Our target is a DUF6593 domain-containing protein from an Agaricomycetes fungus, possibly just one domain of it: MTTQKLTLTTTSLHNVVIANSSDVIYYEIVTPKWERCITRINKLDPNMREFDLIGELKNEDDKPVAVRIYGGEFRPVEEFLRVREGDADPHGRFKGKDGKEYVWRVKNRQLELVRENTPDGKPVAVFHKHKRYLFVLRMSRLPYIEIESDVLDMLDSLIISFLLMERRRRHGDK

Our starting binder is this nanobody: DVQLQASGGGSVQAGGSLRLSCVASQNMDNFNLDGWYRQVPGSQRERVALIIMKKKLYAGSVEGRFTISRDNAKNSIYLQMNNLKPEDSAVYYCRALGDDTYWGQGTQVTVSS

A model of the two together, with the target as the first chain:
């Protein structure tokens, strides 16, 4: 099985580019200073050399409360990225394009995406946080997501759910 | 706290050239200085040129005439504008993405026929 590595250009989830090394996969996430209530998620169409607006997050105090995908209606985040009541650990689930359930969870202090029906199997995506090597000058690693190739056809939903999940983690699961 | 200082604008006759520069303040950790935009009064700010990871993206109206470049050692981004036309007249803004969306203060380009 092969993986794609998508690098985040910053540690911010409000204003960041998420892309692979070839620029075939390129997402732009923008939350303007003058309109902080809206985060726009744009995807580069490399064939047309244009960006498509694939998602929008409506924010309250930097917390996403609603999401709009492909220009539809804004719906509560909880309808798209669902949580099981009573769970103490941060998690969120969504239905993939294949009709199967996928779960974001924290394992070994890393955010990972797994298939609900094979939760002990290899994760389909893993987020690696920014790492600074304290004893080696000029050595640091930008954040990145490793994604299994067999889920790339639902990459838009994966990226949107990742942004929501990681923001939820950073905000303290509110 | 990021500050972007744009310069290099001015007045030029059609067919002329200008080179825009934008320098980010010192200690620019955790940001990506990546593009030039322009705006005429009464219109939305439009993308002119963008450095993506390996490629450069240009608006169709400027492709072949404008060249974007970046010098990471100088924390600077540039826009070489050749064969300028009156419709290129605008305020030009550089952009960085980081903890916020950062814009330069703008530099006016005026192209007379």
């Amino acid at each position: 099985m092969t993986t794609q590595k998508l690098t985040l250009t910053t540690t911010s989830l409000h204003n960041v580019v998420i892309a692979n090394s070839s620029d075939v996969i390129y997402y732009e996430i923008v939350t303007p200073k003058w309109e902080r209530c809206i985060t726009r998620i744009n995807k580069l169409d490399p064939n047309m050399r244009e960006f498509d607006l694939i998602g929008e997050l409506k924010n309250e105090d930097d917390k996403p409360v609603a999401v709009r995908i492909y220009g539809g209606e804004f719906r509560p985040v909880e309808e798209f990225l669902r949580v099981r009541e009573g769970d103490a650990d941060p998690h969120g689930r969504f239905k993939g394009k294949d009709g199967k359930e996928y779960v974001w969870r924290v394992k070994n202090r890393q955010l990972e995406l797994v298939r609900e029906n094979t939760p002990d199997g290899k994760p389909v995506a893993v987020f690696h946080k920014h790492k600074r090597y304290l004893f080696v000058l000029r050595m640091s690693r930008l954040p990145y997501i490793e994604i299994e190739s067999d889920v790339l056809d639902m990459l838009d939903s994966l990226i949107i759910s990742f942004l929501l999940m990681e923001r939820r983690r950073r905000h303290g699961d509110k | 706290d990021v500050q972007l200082q744009a310069s290099g604008g001015g007045s030029v006759q059609a067919g002329g050239s200008l080179r825009l520069s934008c320098v980010a303040s010192q200690n620019m950790d955790n940001f990506n200085l990546d593009g030039w935009y322009r705006q005429v009064p009464g219109s939305q700010r439009e993308r002119v040129a963008l450095i993506i990871m390996k490629k450069k993206l240009y608006a169709g109206s400027v492709e072949g005439r404008f060249t974007i470049s970046r010098d990471n050692a100088k924390n600077s981004i540039y826009l070489q504008m050749n064969n300028l036309k009156p419709e290129d007249s605008a305020v030009y803004y550089c952009r960085a993405l980081g903890d916020d969306t950062y814009w330069g203060q703008g530099t006016q380009v005026t192209v007379s026929s």

The site is mostly beta strand and neighbouring loops, where the target offers aromatic Y26 and F51, acidic E28, and basic K33 and R49. Numbering runs sequentially along each chain, with no antibody scheme. Every structure and every effect on binding here comes from a prediction, and nothing is measured.

Let's begin with F31->Y + L50->W + G98->N. In the binder, F31 in CDR1 grazes target T10, L50 in CDR2 rests on target F51, and G98 in CDR3 makes a backbone hydrogen bond to target S12. What this set does, basically, is reduce predicted binding. Y31 and W50 keep the old contacts, but the S12 bond disappears, as do binder N30's bonds to target T11. Perhaps the added side chain at 98 disturbs that corner.

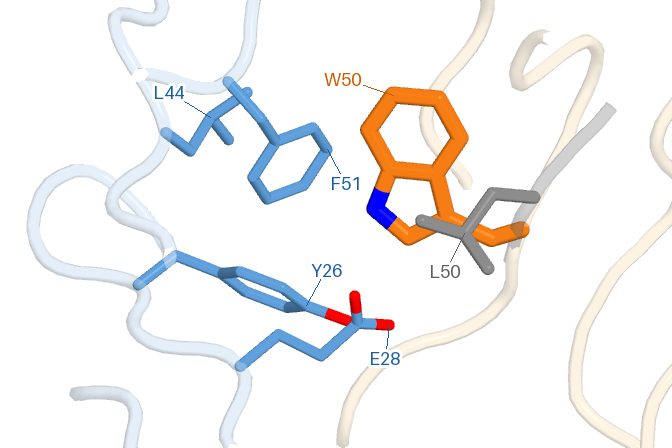
L50->W beside target Y26 and F51, with the old side chain gray, the new one orange and target residues blue. Throughout, dashed lines are the polar contacts of just the one model drawn; the text counts only contacts that most of the models share.

Next, L97->N changes a CDR3 leucine lying against target N15. With it, the modelled binder may well bind far less avidly. No reliable pose emerges. Asparagine is similar in size but polar, so the loss of hydrophobic surface probably matters.

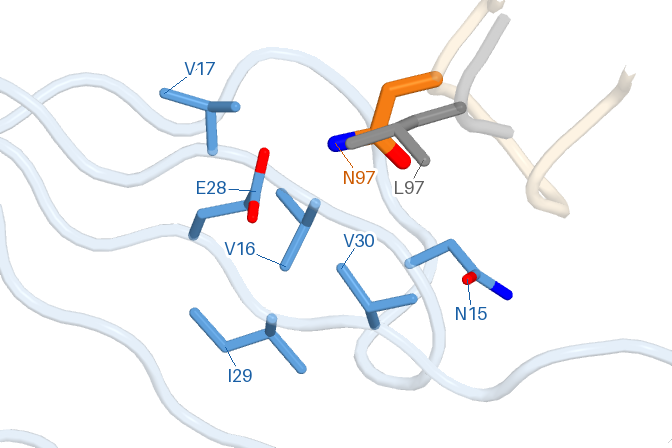
L97->N among target N15, V17 and V30.

Now take M53->L + K55->R + L97->R. Besides that leucine, this changes two CDR2 residues whose backbones bond to target D23, with M53 also touching target T7 and A19. The model suggests that affinity ends up far lower. It cannot place the binder with confidence, and a charge at 97 is one plausible cause.

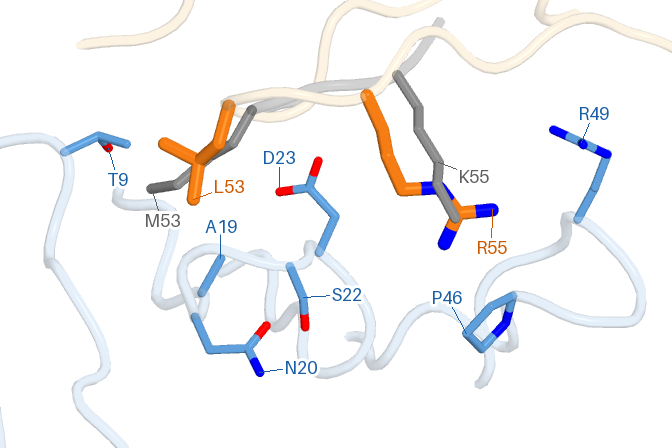
M53->L + K55->R near target A19, D23 and R49.

G98->S alone replaces the glycine bonded to target S12. Its basic effect is to weaken predicted binding. Serine only brushes target T10 and N15, and binder N30, N32 and K54 each lose a contact. Glycine may permit a loop shape that helps seat the other loops.

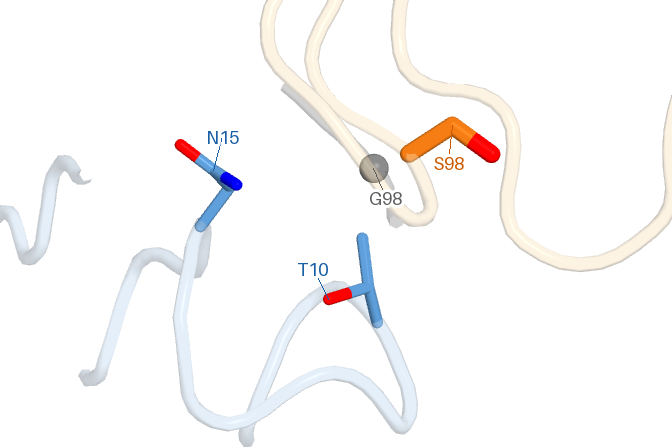
G98->S beside target T10 and N15.

In D34->T + D100->E, the CDR1 aspartate grazes target Y26 and the CDR3 aspartate leans on target K33. With this pair, the binder is expected to hold on far less avidly. There is no dependable pose, so contacts cannot tell us which mutation is responsible.

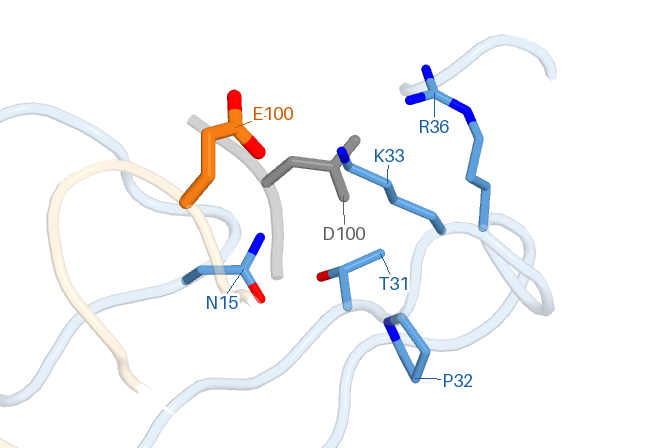
D100->E near target K33 and R36.

G98->A + T101->I changes two CDR3 residues that hydrogen-bond to target S12 and N15, respectively. The model leaves affinity about where it was, and we keep the starting design. Both bonds go, while I101 settles against target V30 and P32. That nonpolar contact might offset a cost at 98.

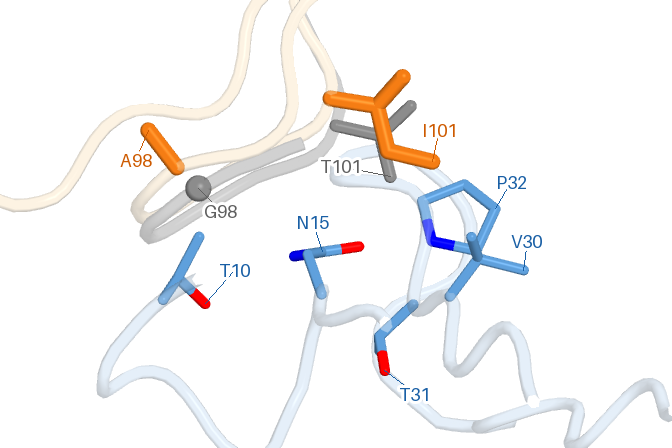
G98->A + T101->I near target N15, V30 and P32.

Over in CDR2, we try I52->K + L57->M. I52 sits against target D23 and Y26, and L57 against target R49. What these do is sharply reduce predicted binding. The pose becomes uncertain, possibly because lysine puts a charge where a branched hydrocarbon meets the tyrosine ring.

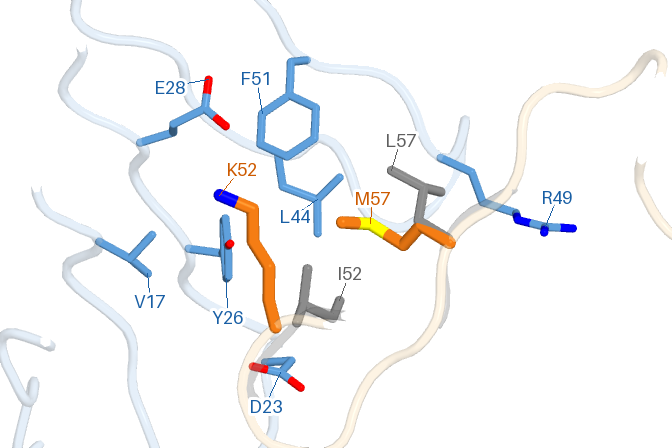
I52->K + L57->M laid onto the earlier pose, near target Y26, R49 and F51.

L97->Q returns us to the leucine beside target N15. With glutamine, the modelled binder may well bind much less avidly. Again it finds no convincing pose. Two amides of different lengths now fare alike, which suggests a need for nonpolar character.

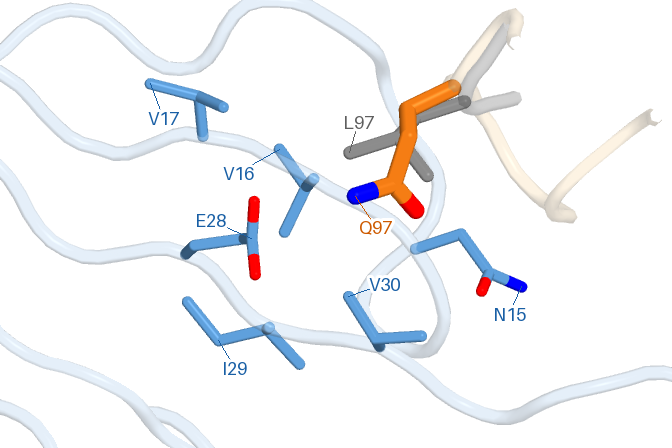
L97->Q laid onto the earlier pose, near target N15, V17 and V30.

M53->L + K55->Y + L97->Q combines that mutation with changes to two residues bonded to target D23. The model puts affinity far below that of the starting design. No pose is trustworthy, and since glutamine at 97 could account for this alone, we learn little about the others.

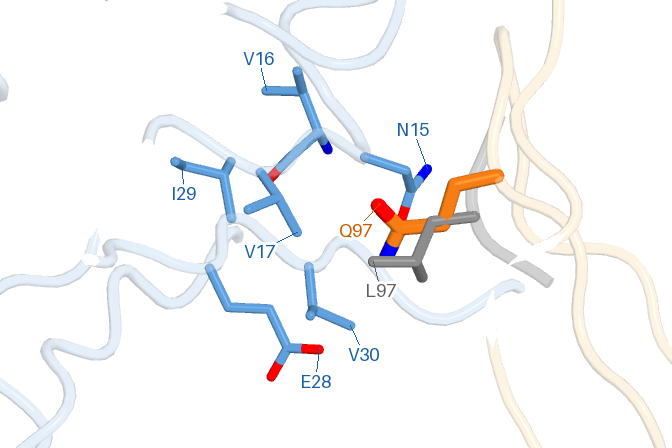
L97->Q among target N15, E28 and V30.

Consider N30->E + R95->F + D100->S. N30 in CDR1 hydrogen-bonds to target T11, R95 in CDR3 forms a salt bridge with target E28, and D100 touches target K33. Basically, this cuts predicted binding steeply. We have no firm pose, but removing two charges that complement the target is a reasonable suspect.

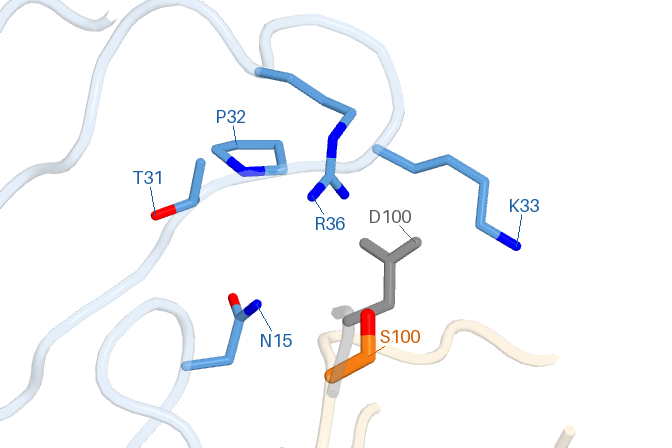
D100->S laid onto the earlier pose, near target K33 and R36.

T101->E replaces the threonine bonded to target N15. With it, the binder is predicted to bind more avidly, and this becomes the best design so far. E101 gives up the bond and lies against target V30, so its longer side chain may supply useful packing.

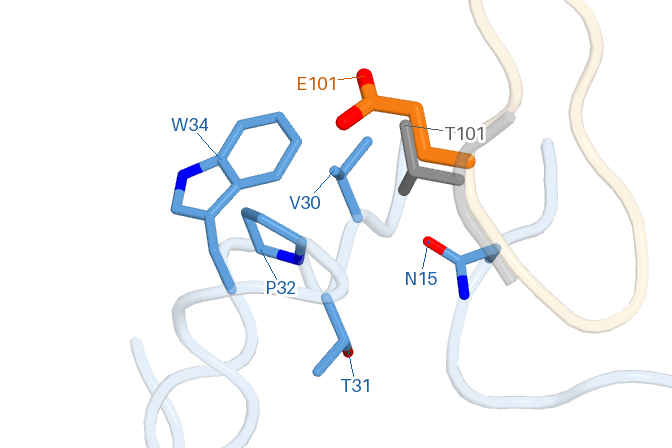
T101->E beside target N15 and V30.

From there we try L50->E + D99->S + E101->Q. L50 starts out against target F51, D99 in CDR3 has a backbone hydrogen bond to target N15, and E101 touches target V30. The model suggests much lower affinity than before. The binder has no clear placement, and burying a charge at 50 could be one reason.

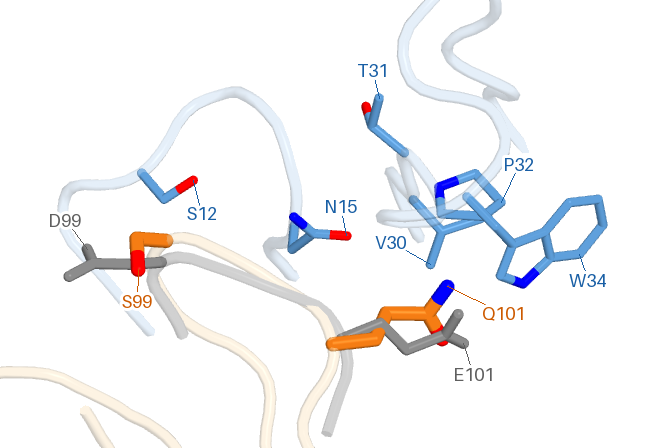
D99->S + E101->Q near target N15 and V30.

In CDR1, N30->G + N32->F replaces one asparagine bonded to target T11 and another resting on target T9. What this does, essentially, is leave predicted binding as it was, so we don't adopt it. F32 still meets T9, while G30 loses the T11 bonds and CDR2 contacts shift. Those bonds may be dispensable, or their loss compensated.

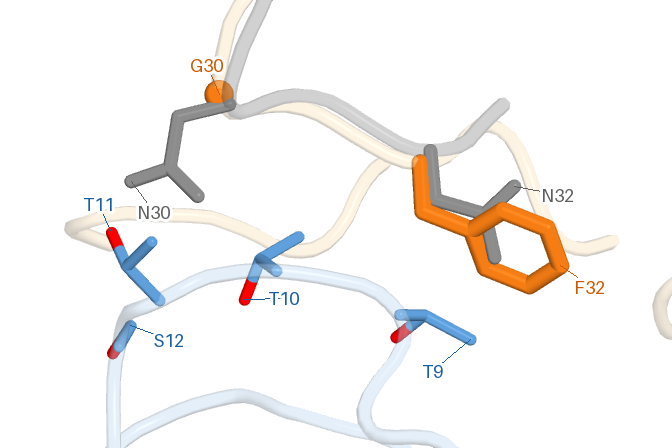
N30->G + N32->F beside target T9, T10 and T11.

D100->H changes an aspartate that now forms salt bridges with target K33 and R36. With histidine, the modelled binder may well bind less avidly. H100 only skims target N15 and R36, and binder N30 loses a bond to the target backbone. A mostly neutral ring presumably suits this basic patch less well than an acid.

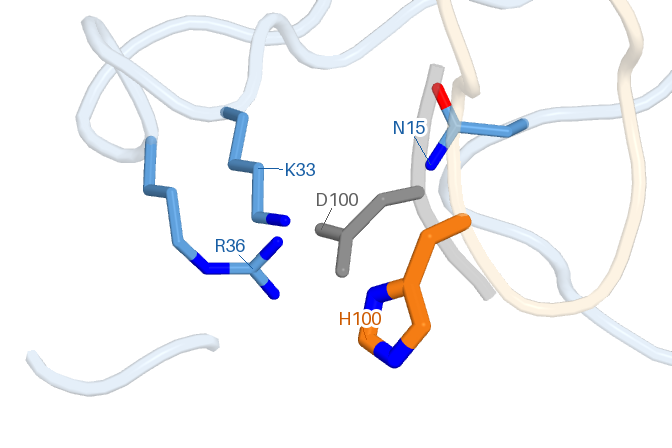
D100->H near target N15, K33 and R36.

Next comes N32->A + K54->D + K55->L. N32 touches target T9, K54 touches target S21, and both CDR2 lysines bond through their backbones to target D23. The model suggests higher affinity, so all three join E101 in the best design so far. D54 hydrogen-bonds to S21, L55 lies against target Y26 and L44, and binder I52 reaches target V17, while A32 makes only light contact. Trading the D23 contacts for hydrophobic packing may help, though no single mutation can take the credit.

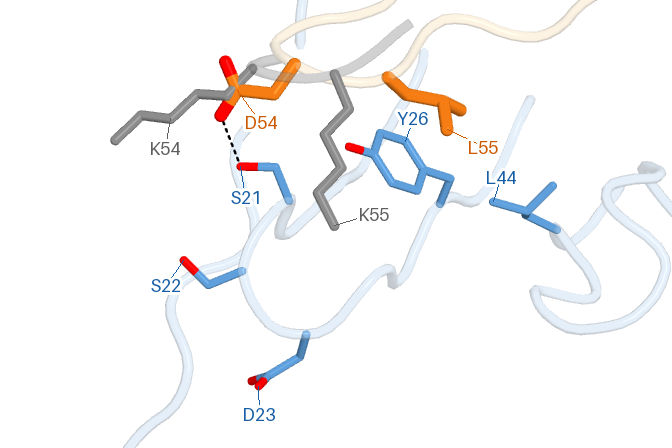
K54->D + K55->L near target S21, Y26 and L44.

E101->L swaps the glutamate on target V30. Basically, predicted binding stays about the same, and we keep glutamate. Leucine touches target N15, V30 and P32, and binder D29 gains bonds to target H130 and S140. The extra contacts bring no clear gain, and reaching V30 may matter more than charge.

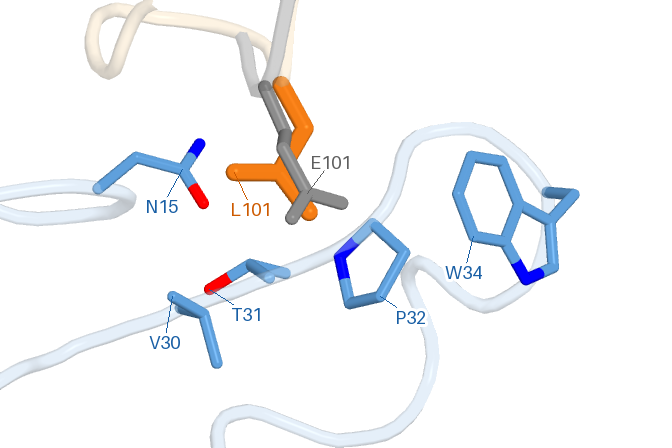
E101->L beside target N15, V30 and P32.

In D34->L + K56->I, D34 has no steady target partner, while K56 in CDR2 bonds through its backbone to target R49. With this pair, the binder is expected to bind more avidly, and we carry both forward. I56 keeps the bond, and L34 still lacks a partner. Elsewhere, binder D1 pairs with target K33 and binder A32 meets target T9 and V17, while binder D29 and R47 lose salt bridges and G98 loses its bond. The mutated residues' own contacts don't explain the gain, which may be indirect.

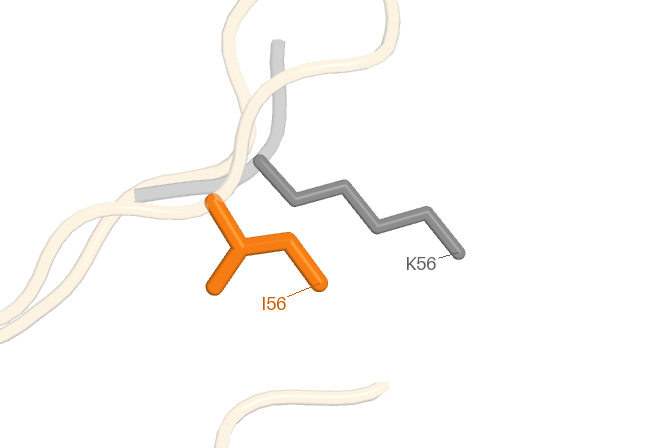
K56->I, with no target residue close enough to be drawn.

Now take L33->R + L55->M + G98->L. L33 in CDR1 rests on target E28, L55 rests on target Y26, and G98 grazes target T10, N15 and V16. The model suggests that affinity falls a long way. No credible pose remains. Arginine might seem a natural partner for E28, but crowding at 33 or 98 could outweigh that attraction.

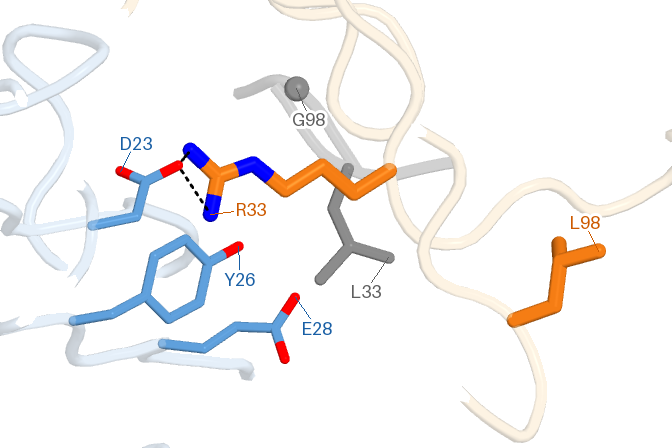
L33->R + G98->L, with target D23, Y26 and E28.

The best design overall therefore carries N32->A + D34->L + K54->D + K55->L + K56->I + T101->E. It has a confidently modelled interface and is predicted to bind far better than the start: DVQLQASGGGSVQAGGSLRLSCVASQNMDNFALLGWYRQVPGSQRERVALIIMDLILYAGSVEGRFTISRDNAKNSIYLQMNNLKPEDSAVYYCRALGDDEYWGQGTQVTVSS

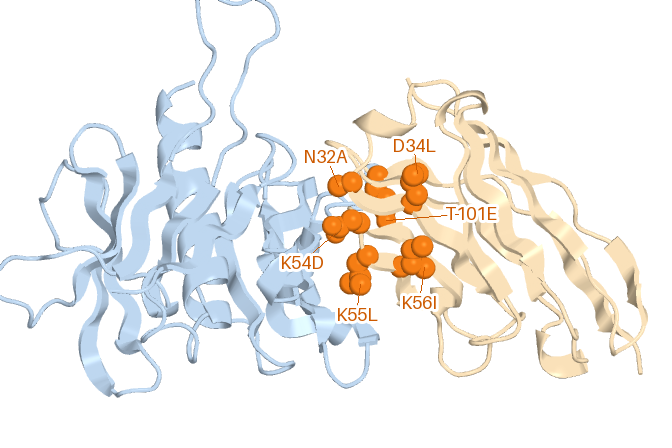
The final complex, with the target pale blue, the binder pale orange and side chains that differ from the start as orange spheres.

So what does this target want? The predictions favor a largely hydrophobic CDR2, with binder I52, M53, L55 and L57 covering target V17, A19, Y26 and F51, and binder D54 hydrogen-bonding to target S21 and Y26. In CDR3, they favor leucine at 97 against target N15 and V30, aspartate at 100 beside target K33, and a side chain at 101 that reaches V30. Binder R95 keeps its salt bridge to target E28, though it is never tested alone, and binder A32, D54, L55, L34 and I56 are favored only in their combinations.

Above all, the predictions argue against polar residues at 97. They also favor keeping 98 as glycine, with alanine tolerated in one pairing. Less certainly, since the evidence comes from combined mutations, they discourage new charges at binder positions 33, 50 and 52.